The target was the toxin ParE1/3/4 from Pseudomonadota.

Target sequence: MKPVITRRLADTDIETAFSYYMHEAGGAVASDFVEAVDALFSHIEQYPDAGSNHYGEQLDIPGLQHRLLTRFPYVVFYIEQPAYMDVLRVLHQQMDIPAQLQANI

Starting nanobody, numbered sequentially along the chain: QVQLVESGGGLVQAGGSLRLSCAASGYTSSIIFVGWYRQAPGKERELVAGIVGSGDDTYYADSVKGRFTISRDNAKNTVYLQMNSLKPEDTAVYYCAALVLRNWPRFYWGQGTQVTVSS

Modelled complex:
């Protein structure tokens, strides 16, 4: 099973979202967000090919997959590497996703 | 990977003060949030106070604003909860929790410390 490893920008994305929910919706919702990320990362490790690839095809980023979080409007972007699952970003679905993926990949 | 040890709980009369400490060890450089949660019998665990990131980004539940102060001593890897003007409804087990972001977001929890406020 390939371990999930987050890039620095993905870590920043998660921290920013956590802080947002902490301040706007409270500690219970912020904790639920973390649990949703944890559950999705566990599923990515178990099923590395289960993601959707239409952003990767649209943006010509080979191997790019994505999955939507349960109950939260966030999308996880990742690529399967030889030894690990490479999580690039965790973005709000209302962001300019093409711009976010192309600017810092 | 991260261990949290709480101290400072005890019995105190209403209107009194206590200072809780949470000492962290292990992979502490990956901690992005430290918070104090409490759980009274028959109630859900609730976040009381927290510090996000490395700066002054703090959170307080409405029920404790103005009475509780969270602070950090980075040299000791320790987070404090100063609890003033304590009320009987503050009686609970207080837990320190850390959100660690090392390849995978994880909460780590201390064992808890009892705070009992008597009238």
């Amino acid at each position: 099973m390939k371990p999930v490893i987050t890039r620095r920008l993905a870590d920043t994305d998660i921290e920013t979202a956590f802080s947002y929910y902490m301040h706007e919706a409270g500690g219970a919702v912020a904790s639920d967000f973390v649990e949703a990320v944890d559950a999705l990362f566990s599923h990515i490790e178990q099923y590395p090919d289960a993601g959707s690839n239409h952003y990767g095809e649209q943006l010509d980023i080979p191997g790019l997959q994505h999955r939507l979080l349960t109950r939260f409007p966030y999308v996880v972007f990742y690529i399967e590497q030889p030894a690990y699952m490479d999580v690039l970003r965790v973005l709000h679905q209302q962001m300019d996703i093409p711009a976010q993926l192309q600017a810092n990949i | 990977q991260v261990q949290l040890v709480e101290s400072g709980g005890g019995l105190v009369q209403a209107g009194g003060s206590l200072r809780l400490s949470c000492a962290a060890s292990g992979y502490t450089s990956s901690i992005i949030f430290v918070g104090w949660y409490r759980q009274a019998p028959g109630k859900e665990r609730e976040l009381v106070a927290g510090i996000v990131g490395s700066g002054d980004d703090t959170y307080y539940a409405d029920s404790v604003k103005g009475r509780f102060t969270i602070s950090r001593d980075n040299a000791k890897n320790t987070v404090y909860l100063q609890m003033n003007s304590l009320k009987p409804e503050d009686t609970a087990v207080y837990y320190c929790a850390a959100l660690v972001l090392r390849n995978w977001p994880r909460f780590y929890w201390g064992q808890g410390t009892q705070v009992t406020v008597s009238s």

All structures and binding effects described here were predicted by computation, and none was measured.

The first design carried R106P in the nanobody's CDR3, where Arg106 had no lasting contact with the target. Predicted affinity was essentially unchanged, and the starting nanobody remained the parent sequence. Pro106 rested against target Asp38, but the binder's Trp104 left target Glu45 and its Pro105 left target Val34 and Val37. The gain and the losses may have cancelled.

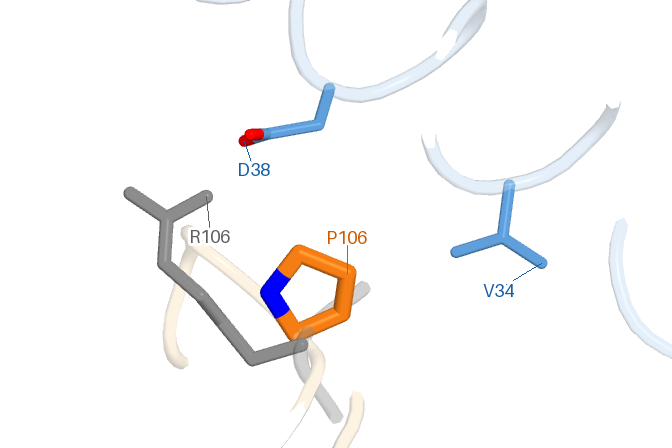
R106P near target Val34 and Asp38, with the old side chain in gray, the new one in orange and target residues in blue. Only one of the repeated predictions is pictured each time, with dashes for its possible hydrogen bonds; the text counts only contacts that most of the models share.

The next design combined F33H in CDR1 with N103D in CDR3. Phe33 had lain against target Phe18 and Met22, and Asn103 against target Ile5. The pair scored far below the parent sequence, and no reliable binding mode emerged. A polar imidazole would plausibly be a poor partner for phenylalanine and methionine, but this design alone could not separate the two mutations.

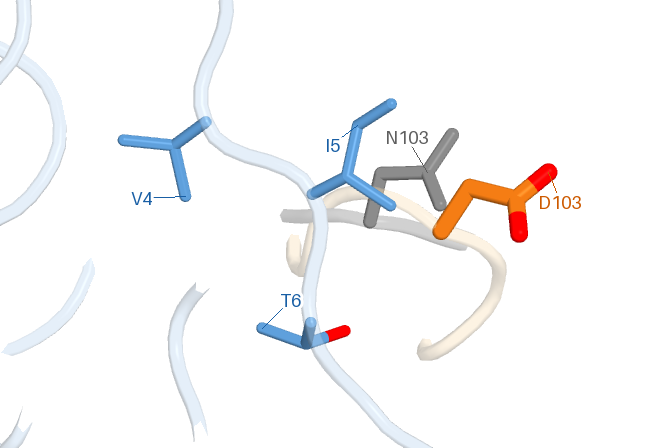
N103D beside target Val4, Ile5 and Thr6.

I32V shortened a CDR1 side chain that touched target Glu15, while D57N neutralized a CDR2 aspartate hydrogen-bonded to target Ser19 and His23. The design scored level with the parent sequence and was not kept. Both new residues preserved the old contacts. Because an amide can hydrogen-bond in place of a carboxylate, the charge at position 57 appeared dispensable.

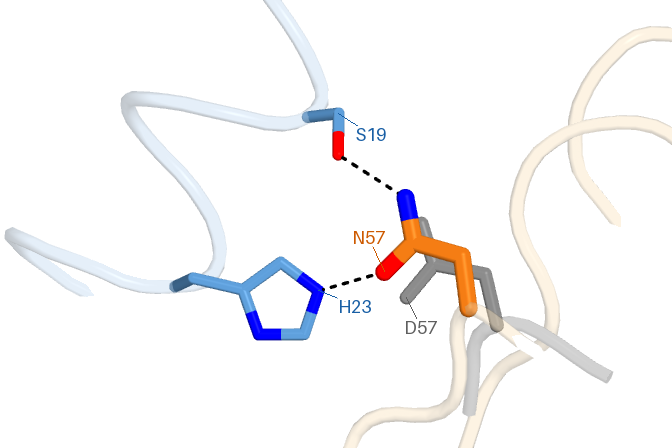
D57N with target Ser19 and His23.

T58L and Y59A altered adjacent CDR2 residues, of which Thr58 grazed target His23 and Tyr59 leaned on target Met22. Together they were predicted neither to stabilize nor to destabilize the complex. Leu58 stayed peripheral, and even the methyl group of Ala59 reached Met22, suggesting that the tyrosine ring added little in this binding mode.

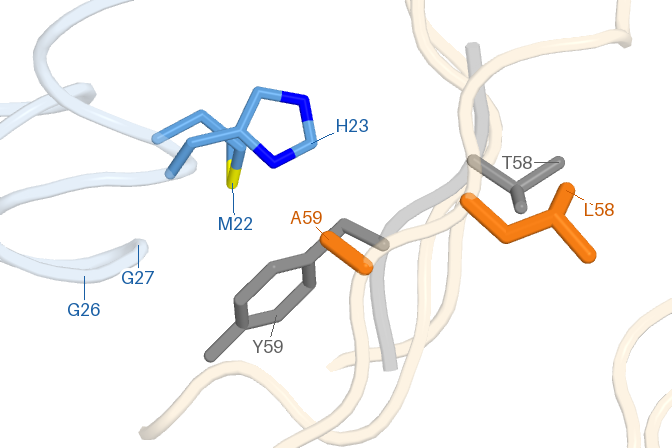
Y59A and T58L near target Met22, His23, Gly26 and Gly27.

Another CDR2 design paired G53K, at a glycine that brushed target Glu15, with Y59E, at the tyrosine on target Met22. Predicted affinity again held steady. Lys53 found no lasting partner, despite the nearby acid. Glu59 hydrogen-bonded to target His23, while the binder's Asp57 lost its bonds to that histidine and to target Ser19. Binder Tyr37 also gained a bond to the backbone of target Gly27, so polar contacts seemed to have been traded without net benefit.

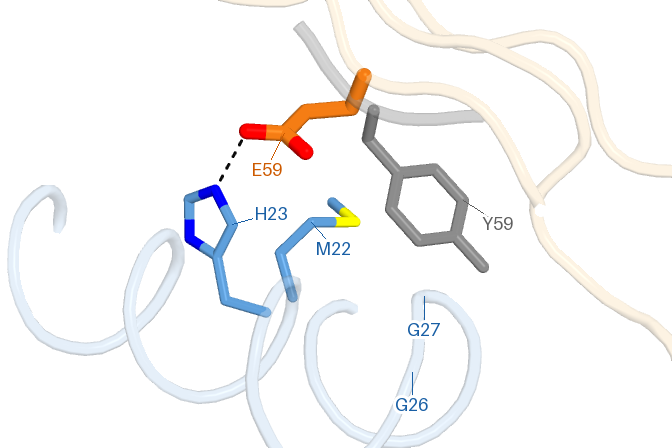
Y59E among target Met22, His23, Gly26 and Gly27.

Y59S was then combined with N103D, replacing the side chains that met target Met22 and Ile5, respectively. This design scored about the same as the parent sequence, which stayed in place. Ser59 still touched Met22, Asp103 only skimmed Ile5, and the backbone of binder Arg102 gained a hydrogen bond to target Thr6. Since N103D was tolerated here, F33H became the likelier cause of the earlier loss of a reliable binding mode.

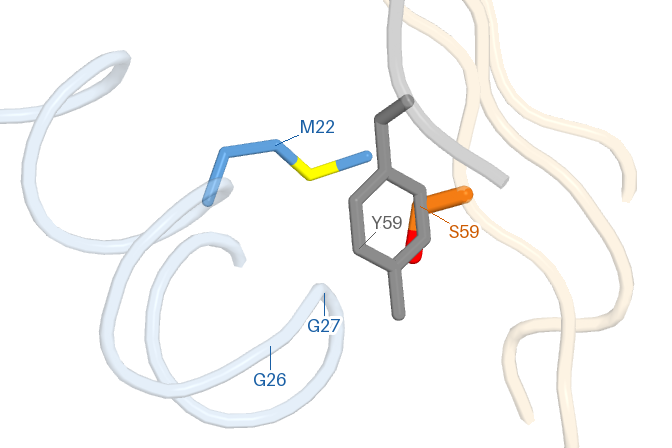
Y59S near target Met22, Gly26 and Gly27.

F33Y and F107L changed two phenylalanines on the target's helical face. Phe33 in CDR1 had contacted target Phe18 and Met22, and Phe107 in CDR3 had covered target Phe18, Ser31 and Val34. Predicted affinity increased greatly, and this design became the parent sequence.

The nanobody settled into a different position. Tyr33 kept the contact with Phe18, while Leu107 lay against Val34 and target Asp38 and hydrogen-bonded to the latter through its backbone. In CDR2, Val52 gained target Glu15 and Met22, and Tyr59 bonded to the backbone of target Gly27. The smaller leucine may have allowed this new seating, although the contributions of the two mutations could not yet be distinguished.

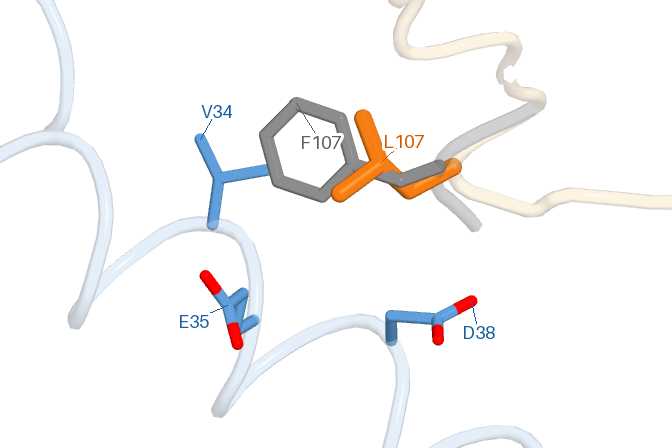
F107L with target Val34, Glu35 and Asp38, the old binder superimposed on the new pose.

S54R placed a long, charged side chain in CDR2, where Ser54 had no regular partner on the target. It was predicted to destabilize the complex severely. Arg54 found no partner either, but the nanobody moved, and its Val52 came away from target Glu15, Phe18 and Met22. No direct contact explained the movement; the arginine may have altered the shape of the loop.

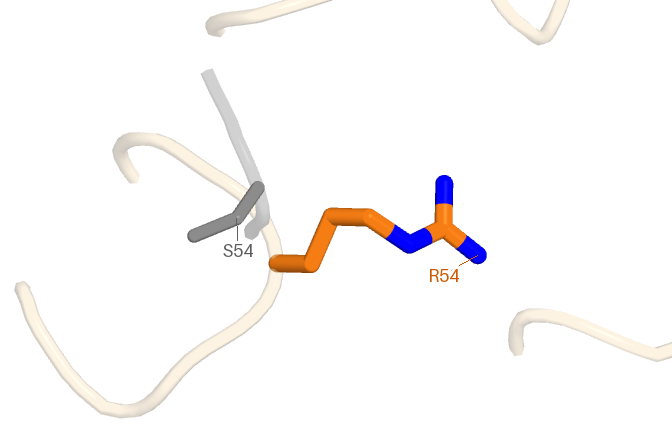
S54R, with no target residue near enough to be drawn.

In the new parent sequence, the binder's Arg106 formed a salt bridge with target Glu45. The design with R106Y scored far below that parent. Tyr106 hydrogen-bonded to target Asp11 and nestled against target Ile14, Val37 and Phe41. However, the binding mode shifted, and the backbone pairing of binder Arg102 with target Thr6 was lost, as was the bond from binder Tyr59 to target Gly27. The new contacts apparently could not repay these losses and that of the salt bridge, which had been absent when proline was tolerated here.

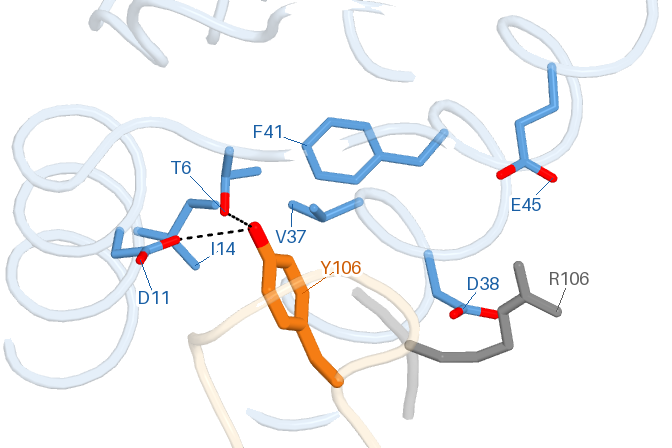
R106Y among target Asp11, Ile14, Val37, Phe41 and Glu45.

The following design contained Y33W and R102F. Tyr33 had rested on target Phe18, while Arg102 in CDR3 had paired its backbone with target Thr6 and formed a salt bridge with target Asp11. Predicted affinity decreased steeply. Trp33 reached both Phe18 and target Met22, but Phe102 was left with only a backbone hydrogen bond to Asp11. Losing the arginine's polar network was a plausible cause, though the bulkier tryptophan may have shared responsibility.

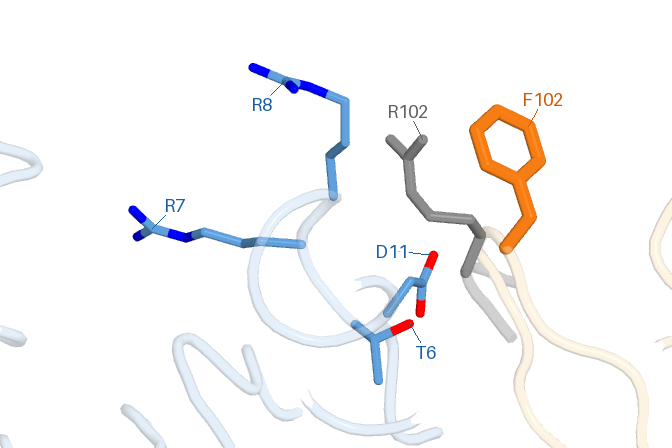
R102F beside target Thr6, Arg7, Arg8 and Asp11.

P105V replaced a CDR3 proline that sat against target Val4, Thr6 and Phe41. The mutation was predicted to stabilize the complex and was carried into the parent sequence. Val105 touched the same residues, so the contacts alone did not explain the gain. Valine favors an extended backbone and restores the amide hydrogen that proline lacks, and either property might suit a loop running beside the target's strand.

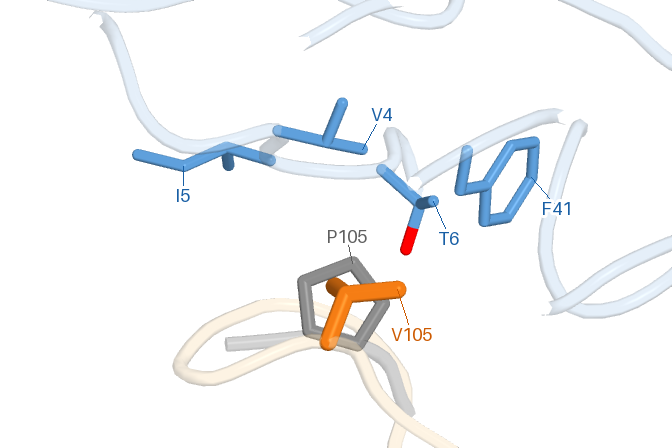
P105V against target Val4, Ile5, Thr6 and Phe41.

D56G in CDR2 was tested together with W104R in CDR3. Neither Asp56 nor Trp104 had a persistent target contact in the current parent sequence. The design scored well below it. Gly56 remained unengaged, whereas Arg104 formed salt bridges with target Asp38 and Glu45 and lay against target Val4 and Phe41. Meanwhile the nanobody shifted, breaking the hydrogen bonds from its Asp57 to target Ser19 and from its Tyr59 to target Gly27. Attraction at one end of the interface may have unseated the other.

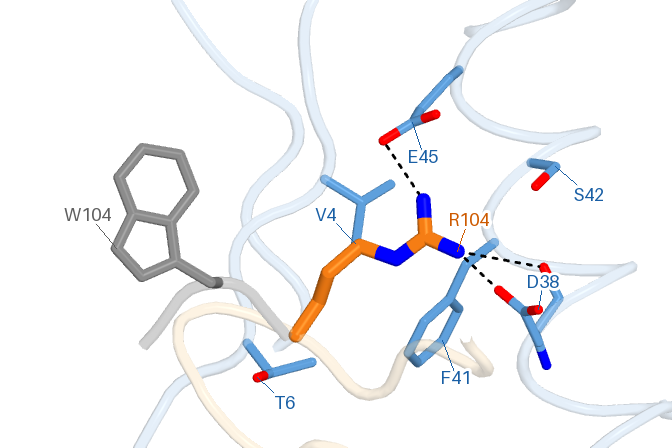
W104R near target Val4, Asp38, Phe41 and Glu45, with the old binder overlaid on the new pose.

S54R was tried again, now alongside Val105, with Ser54 still making no sustained contact. A large decrease in predicted affinity followed. Arg54 again had no partner, and the displaced nanobody lost the contact of its Val52 with target Glu15 and the backbone pairing of its Arg102 with target Thr6. The effect appeared indirect, as before.

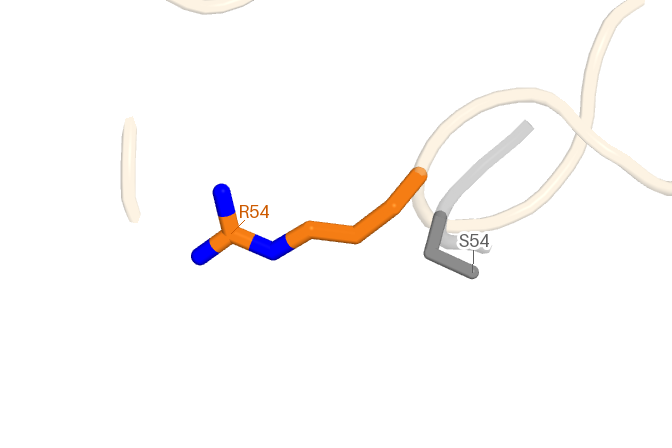
S54R with the old binder overlaid on the new pose and no target residue within drawing range.

W104R was next made alone, at the CDR3 tryptophan that lacked a steady partner. It was predicted to destabilize the complex strongly, so D56G was not needed for such a loss. Arg104 again bridged to target Asp38 and Glu45 and also hydrogen-bonded to target Ser42. In the shifted complex, binder Leu101 left target Ile14 and binder Tyr59 lost its bond to target Gly27. Exposed salt bridges often yield little once the displaced water is paid for, and these seemed to cost better contacts.

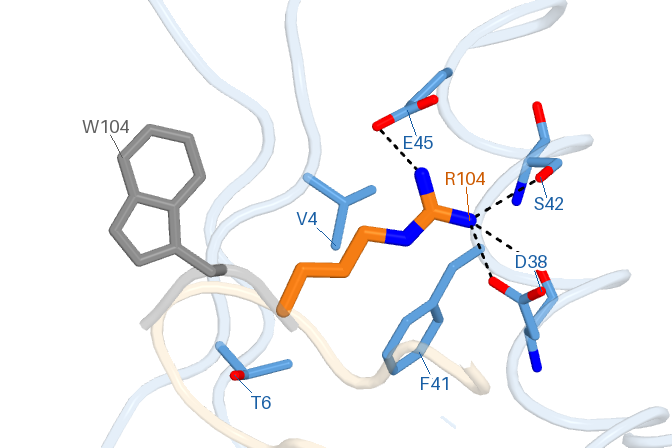
W104R with target Asp38, Phe41, Ser42 and Glu45, the old binder superimposed on the new pose.

L101F enlarged a CDR3 leucine that fitted against target Asp11 and Ile14. This design scored far below the parent sequence and could not be placed on the target with confidence. With no dependable contacts to inspect, one possible explanation was that a rigid ring did not fit the space occupied by leucine.

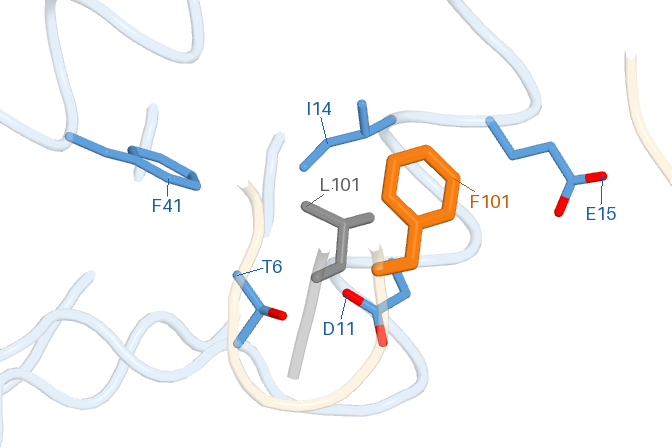
L101F near target Asp11, Ile14, Glu15 and Phe41.

L107F restored the original CDR3 residue where Leu107 touched target Val34, Glu35 and Asp38 and made its backbone bond to Asp38. Predicted affinity decreased sharply. Phe107 returned to target Phe18, Ser31 and Val34 without that bond, and the nanobody shifted, with its Tyr33 and Leu47 on target Met22 and its Leu99 on Phe18, much as at the start. This reversal isolated position 107 and suggested that leucine was important for holding the favored arrangement.

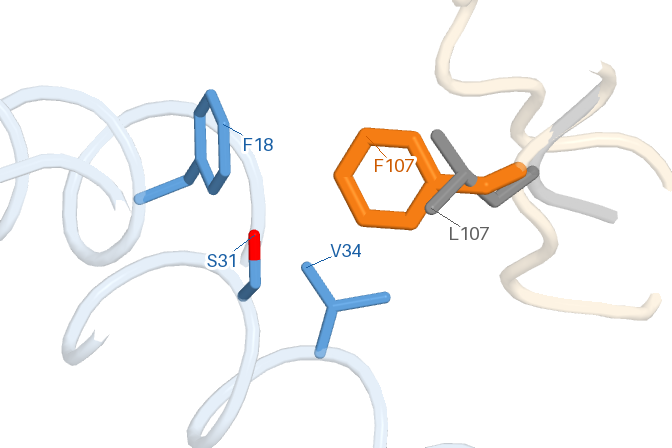
L107F with target Phe18, Ser31 and Val34, the old binder overlaid on the new pose.

S54R and W104R were also combined, replacing the serine and tryptophan that made no consistent target contact. Like each single mutation, the pair scored far below the parent sequence. Arg104 found target Asp38 and Glu45, Arg54 found nothing, and the shifted CDR2 lost bonds to target Ser19 and Gly27. Neither arginine appeared to offset the disturbance caused by the other.

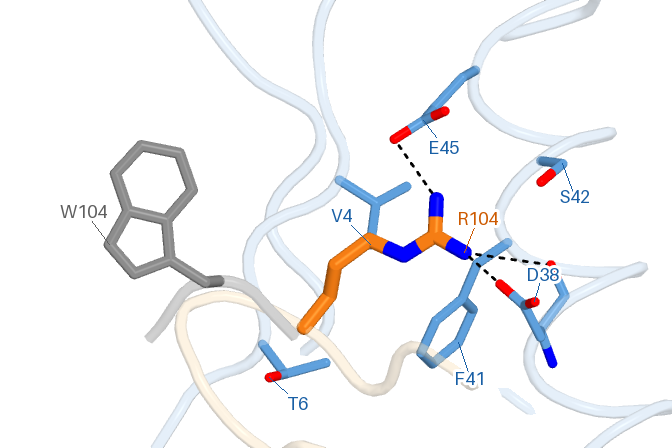
W104R near target Asp38, Phe41 and Glu45, with the old binder superimposed on the new pose.

Y33L substituted an aliphatic side chain for the CDR1 tyrosine on target Phe18. The mutation was predicted to destabilize the complex, though less severely than the arginine mutations. Leu33 still touched Phe18, and new backbone bonds from binder Gly53 to target Glu15 and from binder Trp104 to target Val4 did not compensate. The contacts gave no clear explanation, but a six-membered aromatic ring may pack better against Phe18.

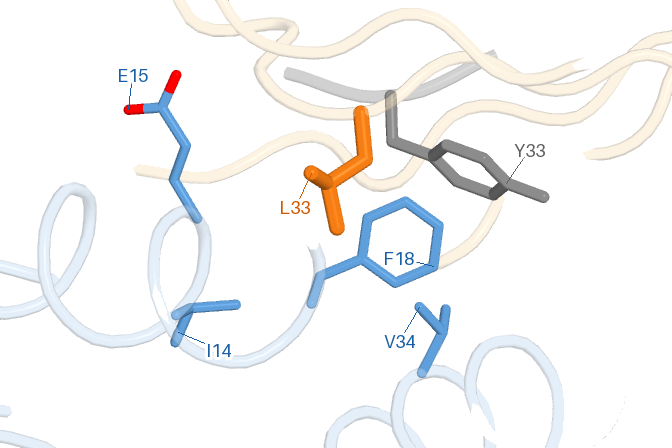
Y33L among target Ile14, Glu15, Phe18 and Val34.

The best design overall carried F33Y, P105V and F107L. It scored far above the starting nanobody, and its interface was predicted with confidence.

Its sequence was: QVQLVESGGGLVQAGGSLRLSCAASGYTSSIIYVGWYRQAPGKERELVAGIVGSGDDTYYADSVKGRFTISRDNAKNTVYLQMNSLKPEDTAVYYCAALVLRNWVRLYWGQGTQVTVSS

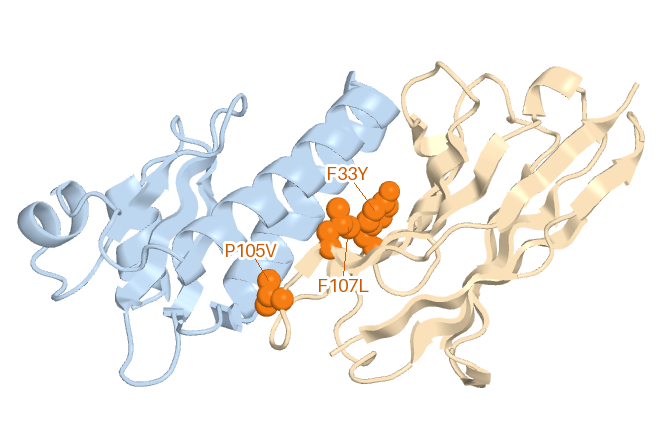
The whole final complex, with the target in pale blue, the binder in pale orange and side chains that differ from the start as orange spheres.

The predictions favored modestly sized nonpolar side chains along CDR3: Leu107 on target Val34, Glu35 and Asp38, Val105 on target Val4, Thr6 and Phe41, and Leu101 on target Asp11 and Ile14. Leu99 added a contact with Val34, and Arg102 anchored the loop through backbone pairing with Thr6 and a salt bridge to Asp11. On the neighboring helical surface, the favored binder placed aromatic Tyr33 on target Phe18 and Val52 across target Glu15, Phe18 and Met22. Hydrogen bonds ran from binder Asp57 to target Ser19 and His23, from binder Tyr59 to target Gly27, and from framework Tyr37 to target Ser31. Positions 57 and 59 tolerated substitution, but were varied only in the starting binding mode.

The mutations to avoid, by these predictions, were aromatic rings at binder positions 101, 106 and 107, arginine at 54 or 104, and leucine at 33. Histidine or tryptophan at 33 and phenylalanine at 102 were also suspect, although each was tested only in a pair. Above all, the modelled complex favored side chains that let CDR2 and CDR3 sit on the target together, and extra local contacts that moved the nanobody out of that position were consistently disfavored.